Fitting a nanobody to an ABM domain-containing protein

How can a binder cover oily side chains when charged ones sit right beside them? That is the problem on this largely helical face of an ABM domain-containing protein from Mycoplasmopsis, where leucines and aromatic rings lie among glutamates and lysines. Burying a greasy surface usually pays, while burying a charge without a partner usually costs.

The target sequence: MIYAIFRKVKIKLESKSIFEKTVSLWIDEVKKEEYNLSFDGYWVNDNTFIFMERWSTLEKYKKFAKKEEVILQWKSLAKYFSEEIKTYEGNTIC

The starting nanobody: QVQLQESGGGLVQAGGSLRLSCAASGNLSSYSLVGWYRQAPGKEREFVAAIAFDGFISYADSVKGRFTISRDNAKNTVYLQMNSLKPEDTAVYYCASSLRRYWGQGTQVTVSS

Structure prediction before any mutation:
């Protein structure tokens, strides 16, 4: 089993460019983490962006997510959101 | 690989000020964030402050209002201005990048009462 996280966000149109650059650097950093299996981000339309993360275990993800730098980065990204983030997460069944 | 080097540490009386510098051999603007950490004798390294690519900043509660982090991309350097220093701020100060994968060698800050 692995731990999967799906996030759906709406991005302020005036912030799209700075958001793309900021989030791209963040995704590149997180992908270097030993227990991160994948991290992808993509547009589904002109203002809706999806994050998809896969971690080896919930416990490894929680330890990562508690780091002050990680919390800072999500707060920084949240400046660009026009609506509350929707997050779905859980262990995979296979 | 980024090489980081801290400077600006020293001995200072309580209430005094110091400015630390973190110079990088690589391009700091290519990283999502850079942070300052400190380690007092017998303790684990603890978070002090960080600055994200877009300039968003966070501080540990113990240093808010006294410390200021900043970045000069032209000089490829991150600074930590430390004001109103207390003996409890005595530690080796480290900068780190890449989610703590790359560390400097540290600079000693000693605050006497």
């Amino acid at each position: 089993m692995i731990y999967a996280i799906f996030r759906k966000v709406k991005i302020k149109l005036e912030s799209k460019s700075i958001f793309e650059k900021t989030v791209s650097l963040w995704i590149d950093e997180v992908k270097k983490e030993e227990y991160n299996l994948s991290f992808d981000g993509y547009w589904v339309n002109d203002n809706t962006f999806i994050f998809m993360e896969r971690w080896s275990t919930l416990e490894k993800y929680k330890k990562f997510a508690k780091k002050e730098e990680v919390i800072l980065q999500w707060k920084s990204l949240a400046k660009y959101f026009s609506e509350e983030i929707k997050t779905y997460e859980g262990n995979t069944i296979c | 690989q980024v090489q980081l080097q801290e400077s600006g540490g020293g001995l200072v009386q309580a209430g005094g000020s110091l400015r630390l510098s973190c110079a990088a051999s690589g391009n700091l603007s290519s990283y999502s964030l850079v942070g300052w950490y400190r380690q007092a004798p017998g303790k684990e390294r603890e978070f002090v402050a960080a600055i994200a690519f877009d300039g968003f900043i966070s501080y540990a509660d113990s240093v808010k209002g006294r410390f200021t982090i900043s970045r000069d991309n032209a000089k490829n350097t991150v600074y930590l201005q430390m004001n109103s220093l207390k003996p409890e701020d005595t530690a080796v100060y480290y900068c780190a990048s890449s989610l703590r994968r790359y560390w400097g060698q540290g600079t000693q800050v000693t605050v006497s009462s």

Residues are numbered sequentially along each chain, with no antibody scheme. Every structure and every verdict on binding here comes from computation, not measurement.

1. What happens with S32T and F56E? The binder's Ser32, in CDR1, rests on target Leu25 and Trp26 and hydrogen-bonds to Gln73, while its Phe56, in CDR2, lies against target Leu72, Lys75, Ser76 and Lys79. The mutant scores about level with the baseline, which stays. Thr32 makes no lasting contact, but Glu56 keeps most of the ring's neighbors and forms a salt bridge with Lys79, perhaps offsetting the losses.

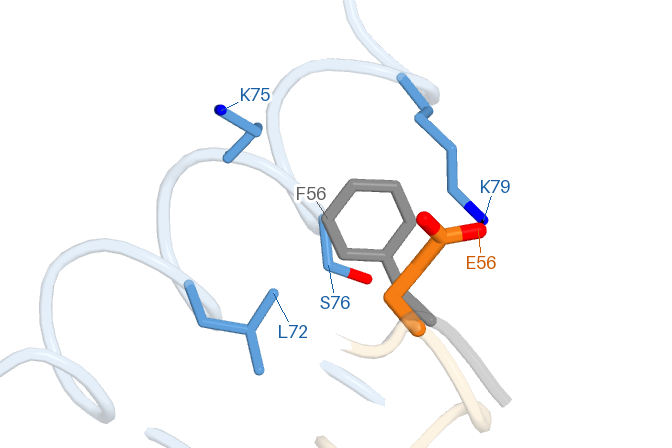
F56E beside target Leu72, Lys75, Ser76 and Lys79, with the old side chain gray, the new one orange and the target's residues blue. The close-ups each come from a single predicted structure, whose polar contacts are dashed; some don't hold up in repeat predictions, and the text doesn't count them.

2. How do F56W and S58N fare? In CDR2, Phe56 covers the target patch from Leu72 to Lys79, and Ser58 also touches Leu72. The pair comes out behind in the prediction. Both new residues keep those contacts, but binder Leu33 and framework Tyr37 lose target Glu69, suggesting that the added bulk shifts the nanobody.

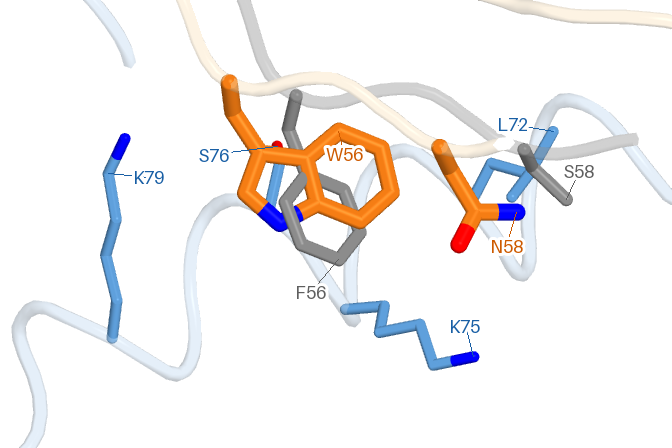
F56W and S58N with target Leu72, Lys75, Ser76 and Lys79.

3. What about L99Y and R101Y in CDR3? Leu99 nestles among target Trp26, Glu29, Val30, Glu33 and Phe64. Arg101 forms salt bridges with target Glu29 and Glu33, hydrogen-bonds to the Glu29 backbone and leans on Lys32. This mutant is far less likely to bind, by the model, which cannot place it reliably. Crowding at 99 and lost charge at 101 are both plausible causes.

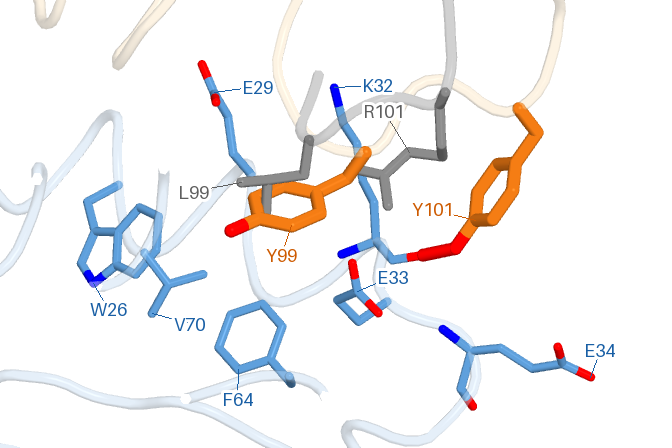
L99Y and R101Y with target Trp26, Glu29, Lys32, Glu33, Glu34, Phe64 and Val70.

4. Where do I57M and R101D lead? Ile57 in CDR2 only grazes target Leu72, whereas Arg101 pairs with target Glu29 and Glu33. The result scores far below the baseline. Met57 stays peripheral, Asp101 finds no stable partner, and binder Arg100 loses its salt bridges too. An acid facing acids probably unsettles the loop.

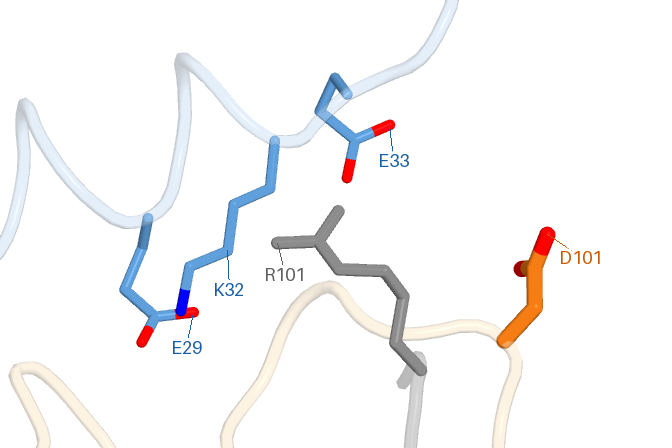
R101D near target Glu29, Lys32 and Glu33.

5. What do S30P and L99E do? The binder's Ser30, in CDR1, brushes target Leu25, and its Leu99 fills the hollow by target Trp26, Val30 and Phe64. The mutant falls far behind in the prediction, with no trustworthy placement. Glutamate would bring negative charge into an oily, acid-rimmed pocket, though proline may also distort CDR1.

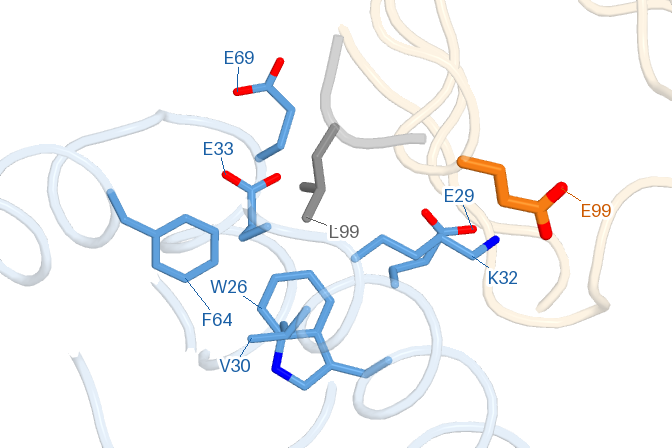
L99E, overlaid on the earlier design's pose, among target Trp26, Glu29, Val30, Lys32, Glu33, Phe64 and Glu69.

6. How does the model take S32E with I57L? Binder Ser32 sits against target Leu25, Trp26 and Gln73, while Ile57 hardly reaches Leu72. It rates the mutant less likely to bind. Leu57 remains marginal, Glu32 holds on to nothing, and binder Ser98 loses its hydrogen bond to target Glu29. Repulsion between the glutamates may be responsible.

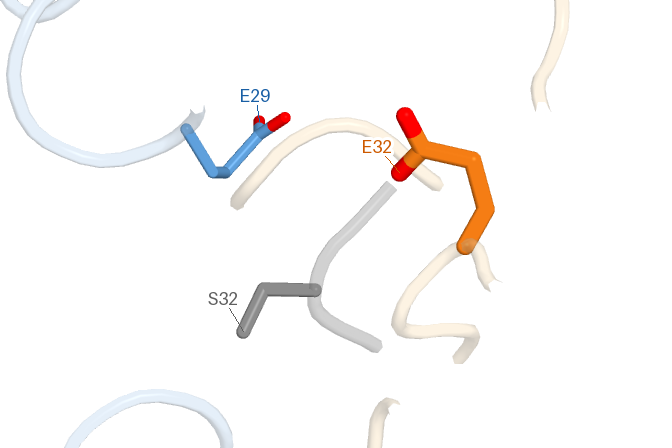
S32E near target Glu29, with the old binder overlaid on the new pose.

7. What follows from D54E and R101D? Asp54 in CDR2 hydrogen-bonds to target Ser76 and Tyr80 and pairs with Lys79, while Arg101 engages target Glu29 and Glu33. The mutant scores far below the baseline, and its position on the target is uncertain. R101D also features in mutant 4, so the longer acid at 54 cannot be judged separately.

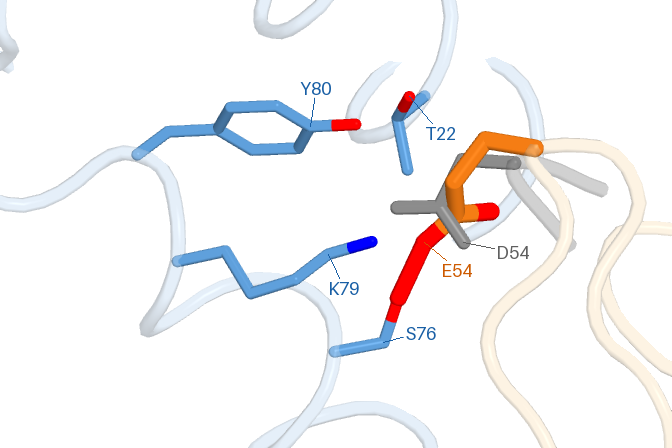
D54E with target Thr22, Ser76, Lys79 and Tyr80.

8. What changes with Y31F and L99F? Tyr31 in CDR1 skims target Leu25, and Leu99 occupies the pocket by target Trp26 and Phe64. The pair comes out behind in the prediction. Phe31 remains on the fringe, while Phe99 keeps leucine's contacts, reaches target Val70 and hydrogen-bonds through its backbone to Lys67. These contacts do not explain the drop, though the ring may fit too tightly.

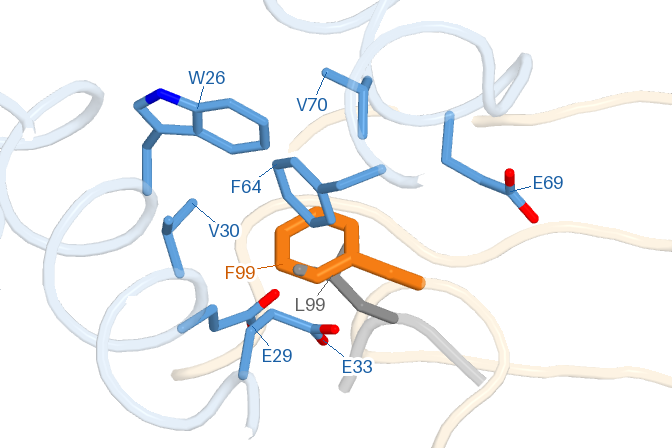
L99F among target Trp26, Glu29, Val30, Glu33, Phe64, Glu69 and Val70.

9. What is the effect of S29R and R100I? The binder's Ser29, in CDR1, scarcely meets target Leu25, while Arg100 in CDR3 forms salt bridges with target Glu68 and Glu69. By the model, binding becomes less likely. Arg29 adds little, Ile100 only brushes Glu69, and binder Tyr37 loses its hydrogen bond there. The missing positive charge is the likelier cause.

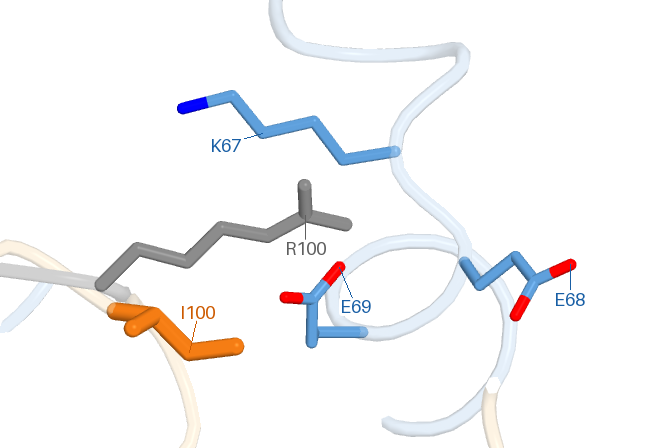
R100I beside target Lys67, Glu68 and Glu69.

10. How do L33V and R101V compare with the baseline? Binder Leu33, in CDR1, rests on target Glu69, and Arg101 bridges target Glu29 and Glu33. They score far below it. Val33 extends its contacts to target Leu72 and Gln73, but Val101 has no steady partner and Arg100 again loses its salt bridges. Arg101 seems to help hold its neighbor in place.

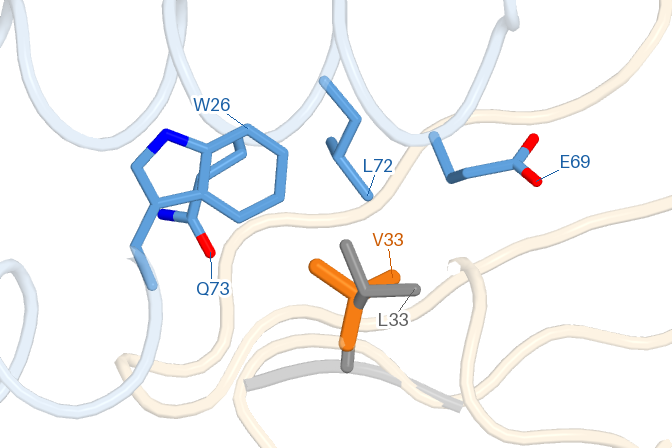
L33V with target Trp26, Glu69, Leu72 and Gln73.

11. What comes of S32A and S98A? Binder Ser32 touches target Leu25 and Trp26 and hydrogen-bonds to Gln73, while Ser98 in CDR3 hydrogen-bonds to target Glu29. The mutant comes out ahead in the prediction and becomes the baseline. Ala32 lies against Leu25, Trp26 and Glu29, bonding to the last through its own backbone. Ala98 hardly touches Glu29, and Arg101 gives up its salt bridge there. A methyl group plausibly suits the oily surface by Trp26 better than a hydroxyl.

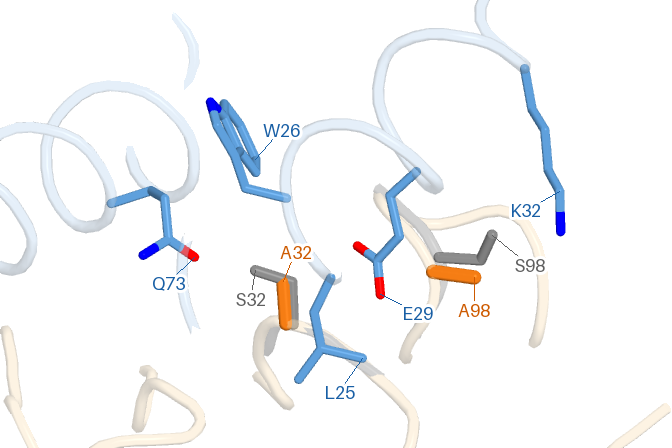
S32A and S98A with target Leu25, Trp26, Glu29, Lys32 and Gln73.

12. And A32G with A98S? Binder Ala32 fits against target Leu25, Trp26 and Glu29, while Ala98 just grazes Glu29. This mutant scores below the new baseline. Arg101 regains its salt bridge with Glu29, but Ser98 makes only glancing contact and Gly32 has no steady contact at all. Glycine probably leaves a gap and loosens the loop.

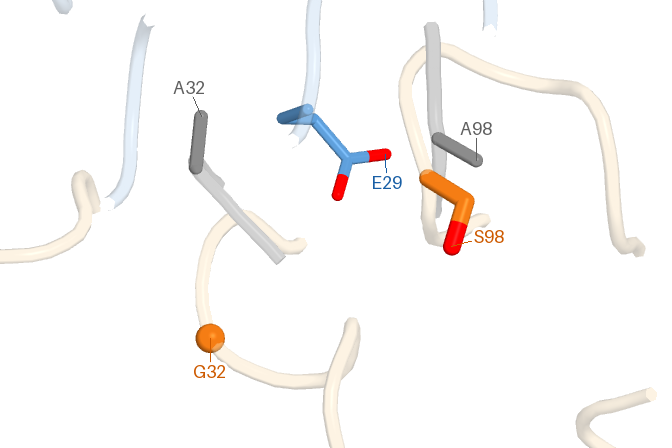
A32G and A98S near target Glu29, with the old binder overlaid on the new pose.

13. Where do S30D and R100H land? Binder Ser30 lies at the edge, by target Leu25, and Arg100 pairs with target Glu68 and Glu69. The prediction puts the mutant far behind. Asp30 stays marginal, His100 makes no stable contact, and binder Ala32 loses its backbone bond to target Glu29. Histidine, shorter and mostly neutral, is probably a poor substitute between these acids.

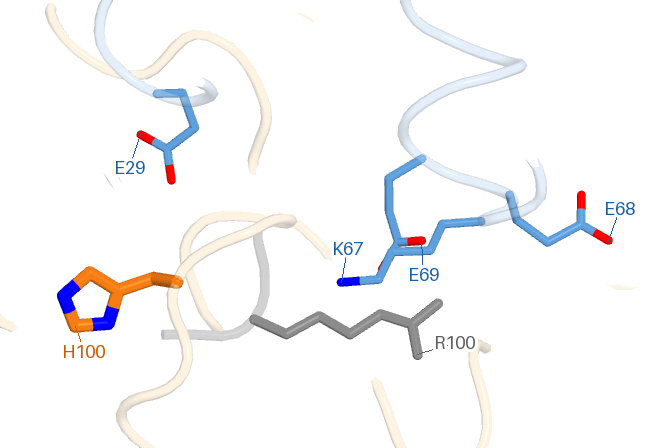
R100H with target Glu29, Lys67, Glu68 and Glu69.

14. What does the model make of F56L and R101G? Phe56 spans target Leu72, Lys75, Ser76 and Lys79, while Arg101 holds target Glu33, Lys32 and the Glu29 backbone. It finds the mutant far less likely to bind and settles on no clear arrangement. Given the other swaps at 101, losing arginine may be explanation enough.

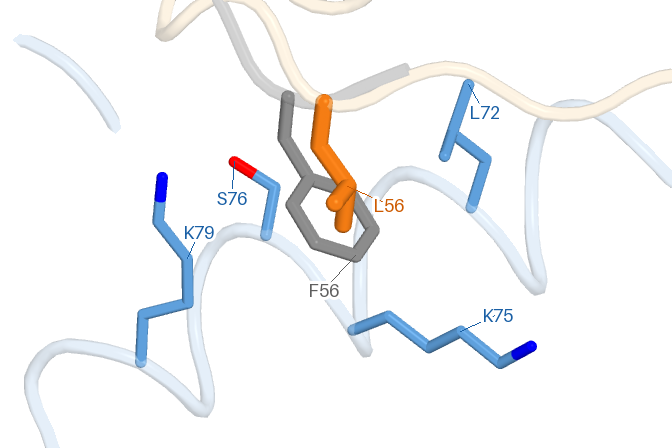
F56L beside target Leu72, Lys75, Ser76 and Lys79.

15. How do L33I and F56Y turn out? Binder Leu33 touches target Glu69, and Phe56 lies along the stretch from target Leu72 to Lys79. The mutant scores above the baseline and replaces it. Ile33 adds Leu72 and Gln73, as valine does in mutant 10, while Tyr56 keeps the ring's contacts. Branching near the backbone may improve the fit at 33, and a hydroxyl may suit the lysines around 56, but neither swap is tested alone.

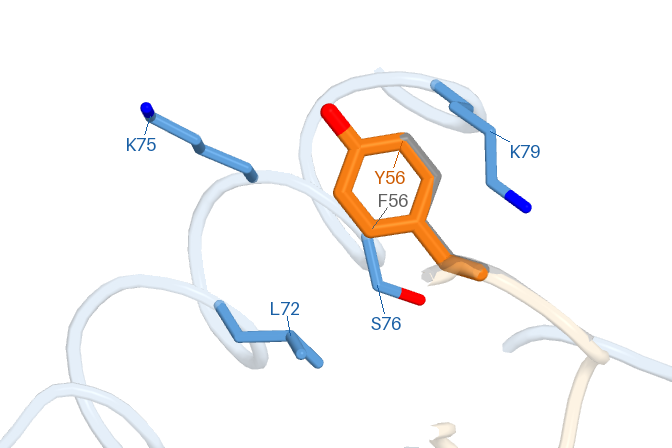
F56Y against target Leu72, Lys75, Ser76 and Lys79.

16. What about S30N with A98S? Binder Ser30 lightly touches target Leu25 and Glu29, and Ala98 also skims Glu29. The prediction is essentially unchanged, and the baseline stays. Asn30 and Ser98 both remain peripheral, which hints that position 32 matters more than 98 in mutants 11 and 12.

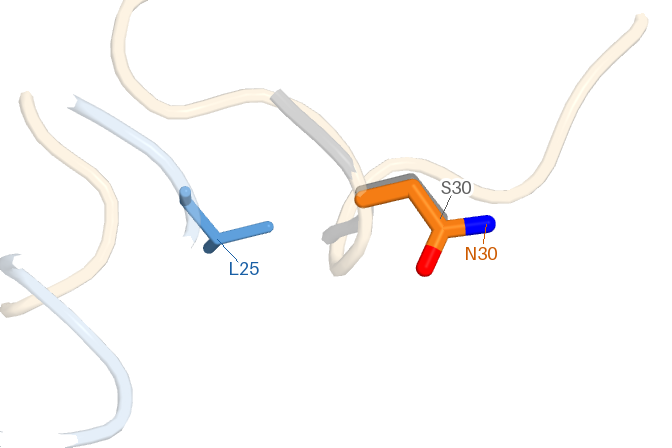
S30N near target Leu25.

The best design overall is mutant 15, carrying S32A, L33I, F56Y and S98A. It comes out far ahead of the starting nanobody in the prediction, with a confidently modelled interface.

Its sequence: QVQLQESGGGLVQAGGSLRLSCAASGNLSSYAIVGWYRQAPGKEREFVAAIAFDGYISYADSVKGRFTISRDNAKNTVYLQMNSLKPEDTAVYYCASALRRYWGQGTQVTVSS

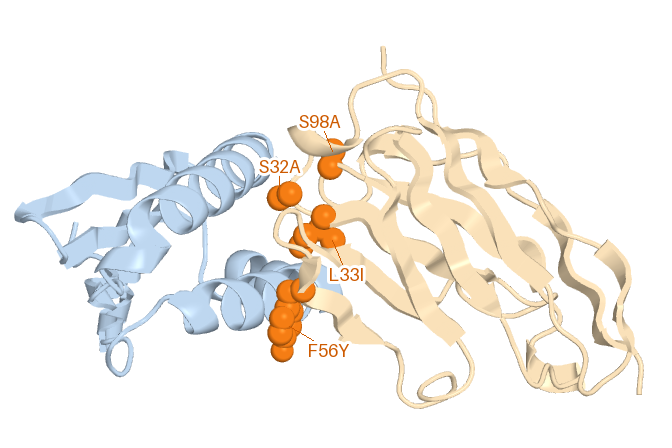
The final complex, with the target pale blue, the binder pale orange and the side chains that differ from the start as orange spheres.

So what does this target want? In CDR3, the predictions favor leucine at 99 for the pocket by target Trp26, Val30 and Phe64, arginine at 100 for target Glu68 and Glu69, and arginine at 101 for target Glu33 and the Glu29 backbone. In CDR1, they favor a small nonpolar alanine at 32, against target Leu25 and Trp26, and a branched isoleucine at 33, reaching target Glu69, Leu72 and Gln73.

In CDR2, the favored design lays Tyr56 between target Leu72 and Lys79, although glutamate appears tolerable at 56. It keeps Phe53 on target Leu25 and Asp54 bonded to target Ser76, Lys79 and Tyr80, while framework Tyr37 and Phe47 meet target Glu69 and Glu68.

Because the swaps come in pairs, individual blame is an inference. Still, the predictions argue against replacing either CDR3 arginine, putting a ring or an acid at 99, using glycine or glutamate at 32, or enlarging 56 and 58 together.